Q: What chemical problem does this site on the Streptomyces phosphopantetheine-binding protein pose?

A: A binder must cover hydrophobic side chains, including F32, I39, I42, I58 and F62, while accommodating the charges of D30, D33, R43 and D63. All structures and outcomes here are model predictions, untested by experiment.

Q: I have two sequences, each numbered sequentially along its chain.

Target: MQSELDVMEKKIAALWAEALGLDSVAGDEDFFDLGGTSITAIRLLPEIAEEFGVEPSIGVIFDHPTAREMAAALAELGAEAGV

Starting nanobody: DVQLVESGGGSVQAGGSLRLSCAASGKTSSIDLMGWFRQAPGKEREGVAAGIVDSDETYYADSVKGRFTVSLDNAENTVYLQMNSLKPEDTALYYCAAIALPITSSGRRRALRYWGQGTQVTVSS

In silico complex, binder last:
Amino acid sequence: MQSELDVMEKKIAALWAEALGLDSVAGDEDFFDLGGTSITAIRLLPEIAEEFGVEPSIGVIFDHPTAREMAAALAELGAEAGV
Amino acid sequence: DVQLVESGGGSVQAGGSLRLSCAASGKTSSIDLMGWFRQAPGKEREGVAAGIVDSDETYYADSVKGRFTVSLDNAENTVYLQMNSLKPEDTALYYCAAIALPITSSGRRRALRYWGQGTQVTVSS
């Protein structure tokens, strides 16, 4: 159904798991509930940019705190960058 | 429930310096990041620089690295932006921003964004 967004969601969740020292992260788990902070979020920005080819704002994780929400937001950034 | 008050904007010749400050008041205990955004005429708002509460970590847009320095006074909930070697392209309305991570009634944290009203910086050639 949303197979491309599902792939992006899983990649984001894996980046979050690595950054937070967790075995896995579900797509509907909130980054900050899992122990994320502004420091961990900012350190992830270059990794997200490299992985998805977009330039996310520093607020993207704060506005979209689950991997599912972030996948949707990044897809919109990538679609806007392709225009 | 967080208020941000900017000051320090103004007009300066290219090559000059300005220092912006922004004080937060209200429910400041959950503030995790304070920083600066700017919007030039005809352009979208962009992030400029940010500091992290209780950390040495900072963020800078590539266009300002080496020229701008952000600093936080955590005791005063105040963020500063020292702008050196200013260029005409730095002309913009500069907004203070804060990100808070309060724990909601559901037991989660959610990022809340707060904005100041902005302070104008004008750099003439």

Taking the template to be the best design so far, what does L33V+I52S+I99F do to this nanobody?

A: It is predicted to be beneficial, and becomes the template. The start has no reliable docking position. Now V33 in CDR1 rests on target S38 and I39, and F99 in CDR3 covers target S38, I42, I58 and F62. S52 in CDR2 makes no lasting contact. The aromatic ring plausibly suits that greasy patch, but no mutation is tested alone.

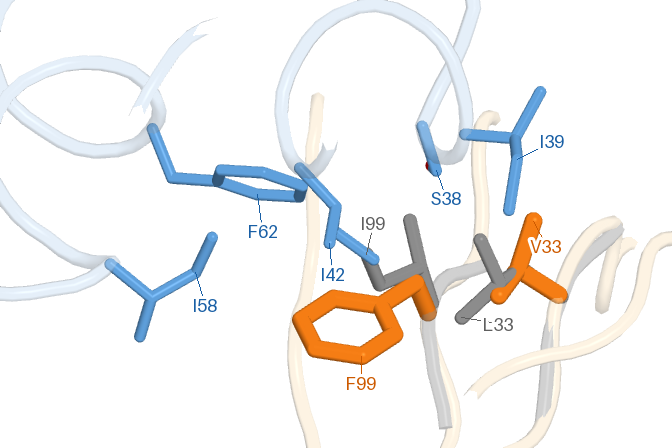
L33V and I99F near target S38, I39, I42, I58 and F62, with old side chains gray, new ones orange and target residues blue. Only one of the repeated predictions is pictured each time, with dashes for its possible hydrogen bonds; the text counts only contacts that most of the models share.

Q: What about F99S+L112P?

A: Computed binding drops sharply, and no reliable pose remains. Serine cannot replace the ring's hydrophobic packing. Binder L112 only grazes target F62, but proline there could distort CDR3.

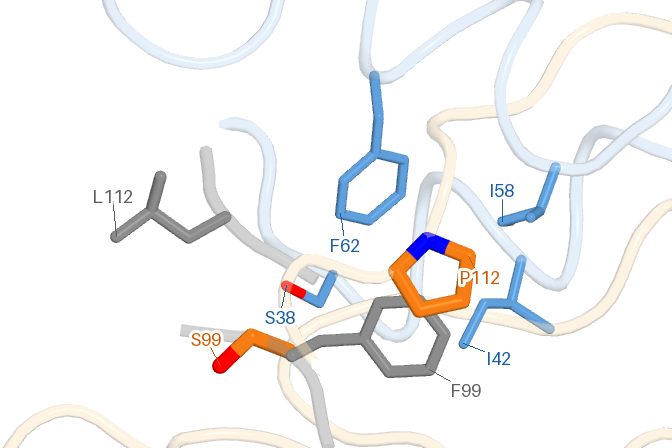
F99S and L112P beside target S38, I42, I58 and F62.

Q: And D32L+R108K?

A: The modelled interface deteriorates badly, leaving the placement uncertain. In the template, D32 hydrogen-bonds to target S38, including its backbone, which leucine's side chain cannot do. Binder R108 forms a salt bridge with target D33; lysine keeps the charge but changes the geometry.

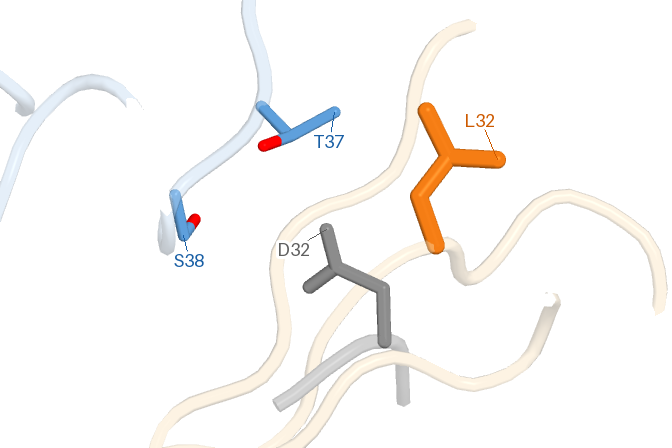
D32L beside target T37 and S38.

Q: How does L101N+R109K+R113W fare?

A: This CDR3 mutant is predicted to bind far worse and has no dependable pose. It gives up L101's packing on target F32 and T37, and R113, which lies against target F62 and pairs with D63. Those losses seem likelier causes than the change at R109, which only brushes the target.

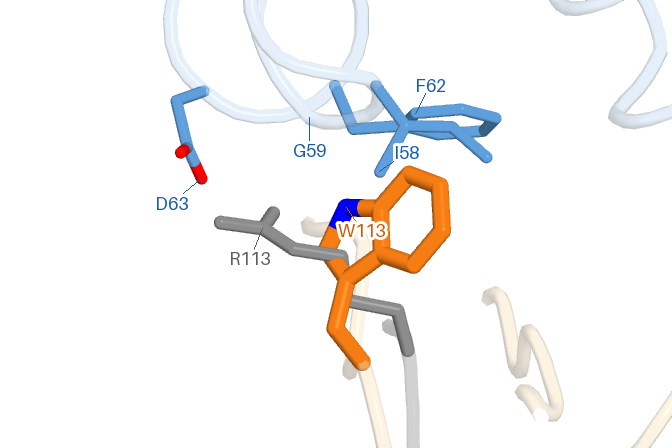
R113W with target I58, G59, F62 and D63.

Q: What happens with E57F+Y59W+A111L?

A: It is predicted to be strongly deleterious, with no convincing docking. Phenylalanine cannot keep E57's salt bridge to target R43. The larger residues may also crowd Y59's place on target I42 and R43, and A111's on target F32 and F62.

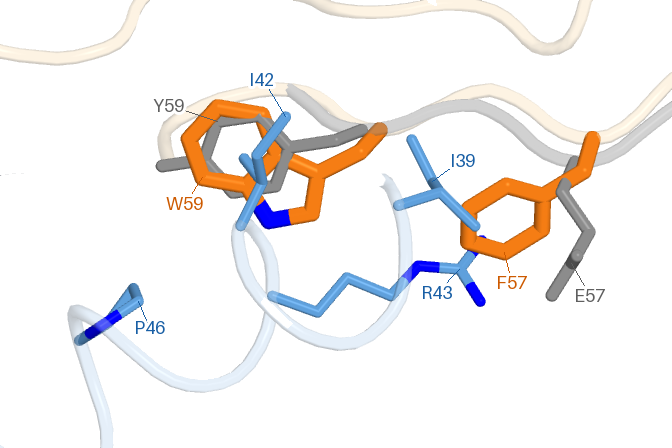
E57F and Y59W near target I39, I42, R43 and P46.

Q: What does D32E+A111P do?

A: Computed binding goes up, making this the template. The longer E32 keeps the hydrogen bonds to target S38 and adds packing there. P111 touches target F32 and F62 as alanine does, and may stiffen CDR3. Binder Y59 gains target I39, although contacts with target T37 and I58 are lost elsewhere.

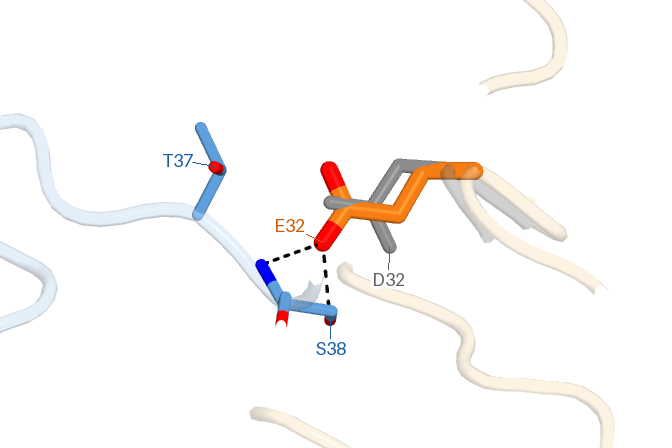
D32E next to target T37 and S38.

Q: How about A50V+S52I+L101P?

A: The modelled interface improves, and all three carry forward. The pose shifts: V50 packs on target I42 and I58, and I52 on I39 and I42, where the smaller residues hardly reach the target. P101 loses leucine's contact with target F32, and binder E32 trades its S38 hydrogen bonds for packing on target I39. Fuller hydrophobic coverage by CDR2 may outweigh those losses.

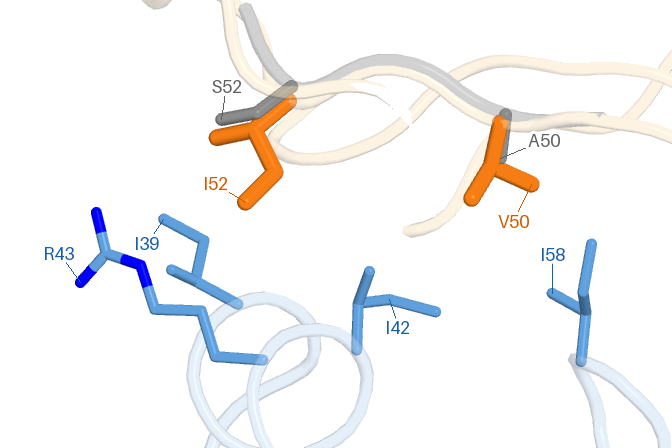
A50V and S52I with target I39, I42, R43 and I58.

Q: And the conservative pair V50T+R113K?

A: It is predicted to bind worse. Threonine, valine's polar look-alike, keeps target I58 but loses I42. Lysine barely reaches target F62 and D63, suggesting that charge alone cannot replace arginine's long, flat-ended side chain.

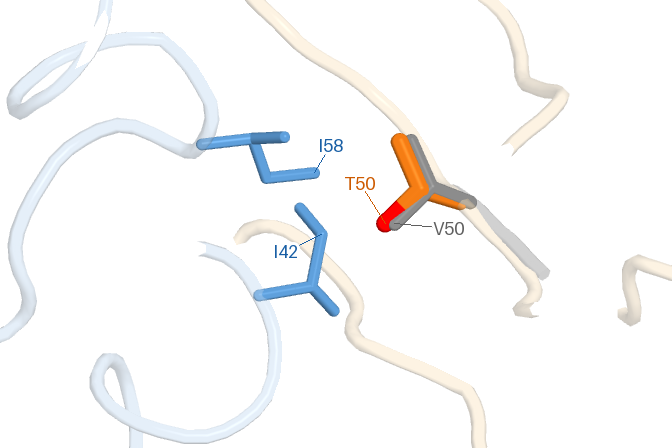
V50T facing target I42 and I58.

Q: What comes of V50D+A100Y+R113N?

A: Computed binding falls steeply, and the pose becomes unreliable. Aspartate brings charge to where valine meets target I42 and I58, while asparagine cannot form a salt bridge with target D63. Tyrosine also adds bulk where A100 just skims target S38.

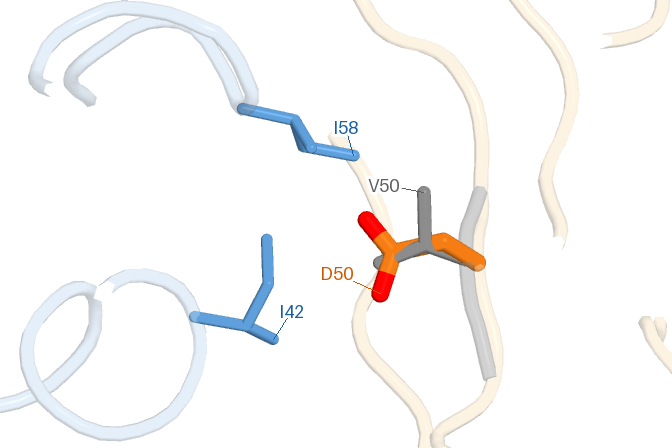
V50D beside target I42 and I58.

Q: What is the effect of I52E+R110W?

A: The pair is predicted to be deleterious. E52 exchanges packing on target I39 and I42 for a salt bridge to R43, while binder E57 loses its own. W110 adds packing, including on target F62, but replaces a salt bridge to target D30 with a hydrogen bond. Binder R113's bridge to D63 also disappears, so the new contacts apparently cost more than they return.

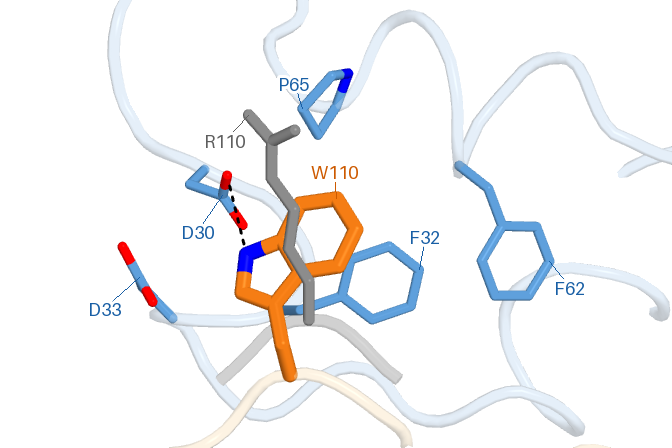
R110W among target D30, F32, D33, F62 and P65.

Q: And I52L+S55H?

A: This mutant is predicted to bind better and takes over as template. L52 retains target I39 and I42 and extends to R43. H55 hydrogen-bonds to that arginine, where serine has no stable contact. Either gain could offset binder V33 losing target I39.

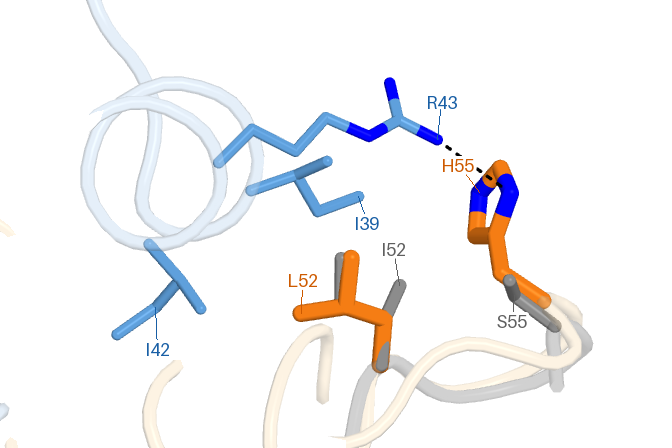
I52L and S55H near target I39, I42 and R43.

Q: What does F99Y+R108G+R113W give?

A: The modelled interface deteriorates greatly. Y99 touches target S38 instead of F62, and G108 gives up a marginal contact with target D33. W113 still lies on F62 but has no charge for D63. Binder E32's regained hydrogen bond to S38 seems insufficient compensation.

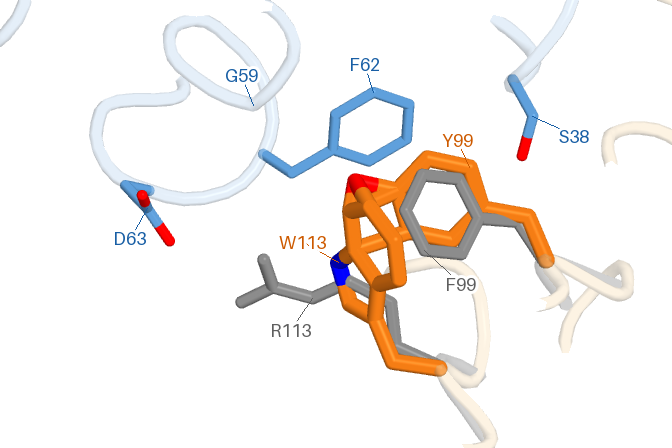
F99Y and R113W with target S38, G59, F62 and D63.

Q: How does V50A+L52P+P111I compare?

A: Computed binding goes down a long way. A50 scarcely reaches target I42 and I58, and P52 keeps only I39, thinning CDR2's hydrophobic cover. I111 adds target S38 to proline's contacts, but neighboring R110 loses target D30 and P65.

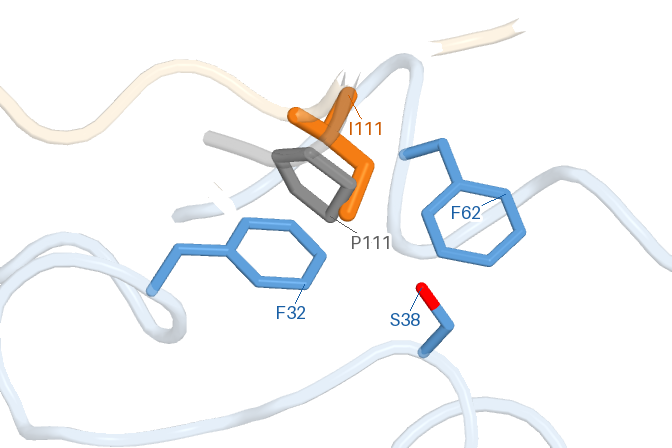
P111I beside target F32, S38 and F62.

Q: What about Y59E+F99W+R113N?

A: It is predicted to bind worse. E59 keeps tyrosine's contacts with target I42 and P46 and adds L45, though a charge probably suits them poorly. W99 touches target S38 as well as F62, but binder P111 loses F62, and N113 lets go of both F62 and D63.

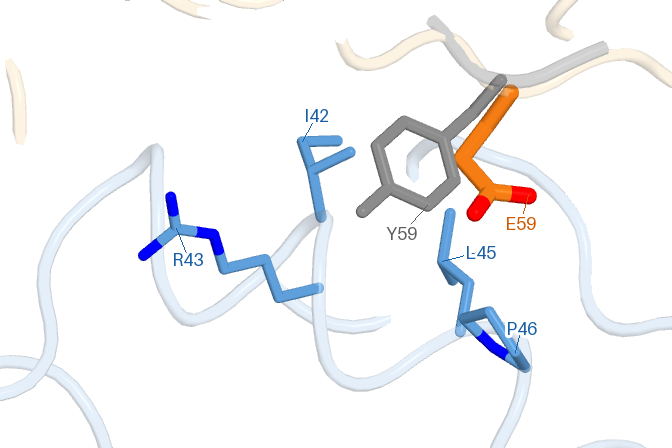
Y59E near target I42, R43, L45 and P46.

Q: And E32L+P111N?

A: The pair is predicted to be highly deleterious. L32 keeps target I39 and adds S38, so its contacts show no obvious fault. Polar N111 abandons target F32 and F62, and binder R109 loses its packing on target D33, suggesting a loosened CDR3.

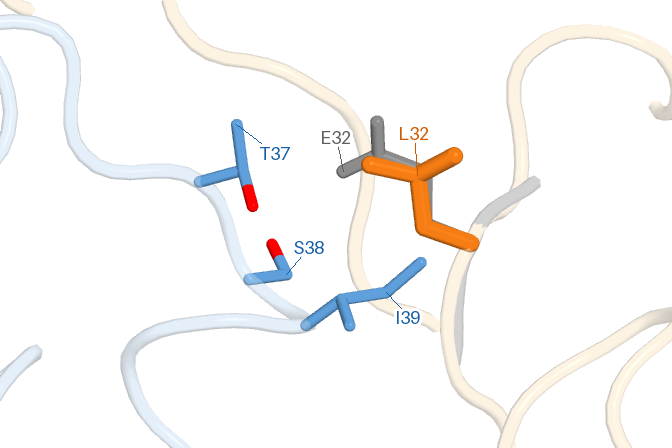
E32L with target T37, S38 and I39.

Q: What happens with E32W+V50L+R113E?

A: Computed binding falls heavily, with no credible pose. Glutamate replaces the positive partner of target D63 with a like charge. Tryptophan and leucine may also be too bulky where E32 meets target I39 and V50 meets target I42 and I58.

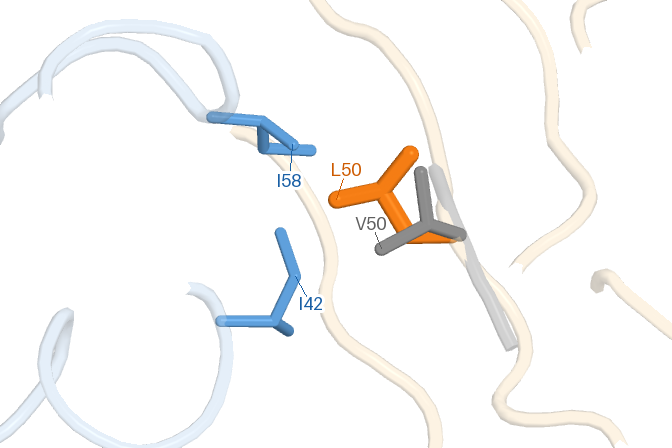
V50L beside target I42 and I58.

Q: Which design is best overall?

A: The template carrying D32E+L33V+A50V+I52L+S55H+I99F+L101P+A111P. It is predicted to bind far better than the start, with a confidently modelled interface.

Final sequence: DVQLVESGGGSVQAGGSLRLSCAASGKTSSIEVMGWFRQAPGKEREGVAVGLVDHDETYYADSVKGRFTVSLDNAENTVYLQMNSLKPEDTALYYCAAFAPPITSSGRRRPLRYWGQGTQVTVSS

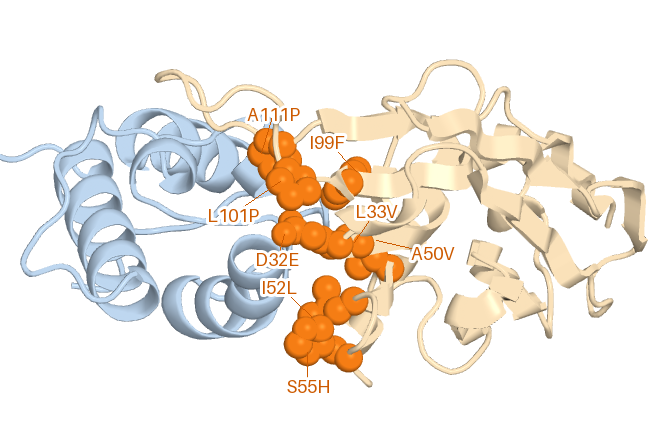
The final complex, with the target pale blue, the binder pale orange and side chains differing from the start as orange spheres.

Q: What does this target want from a binder?

A: The predictions favor closely fitted hydrophobic side chains bordered by complementary charges, though the grouped mutations leave individual contributions uncertain. Binder V33, V50, L52 and Y59 cover the patch around target I42, while F99 and P111 meet target F62, with P111 also on F32. At the edges, binder E57 and H55 engage target R43, and arginines R110 and R113 pair with target D30 and D63. Binder E32 rests on target I39, its earlier hydrogen bonds apparently dispensable.

The predictions disfavor mutants that put polar residues at binder positions 50, 99 or 111, change the size of V50, or put bulky hydrophobic residues at 32. Every mutant replacing R113 is predicted to bind worse, even with lysine. Extra contacts are no bargain when they displace hydrophobic packing or an existing salt bridge.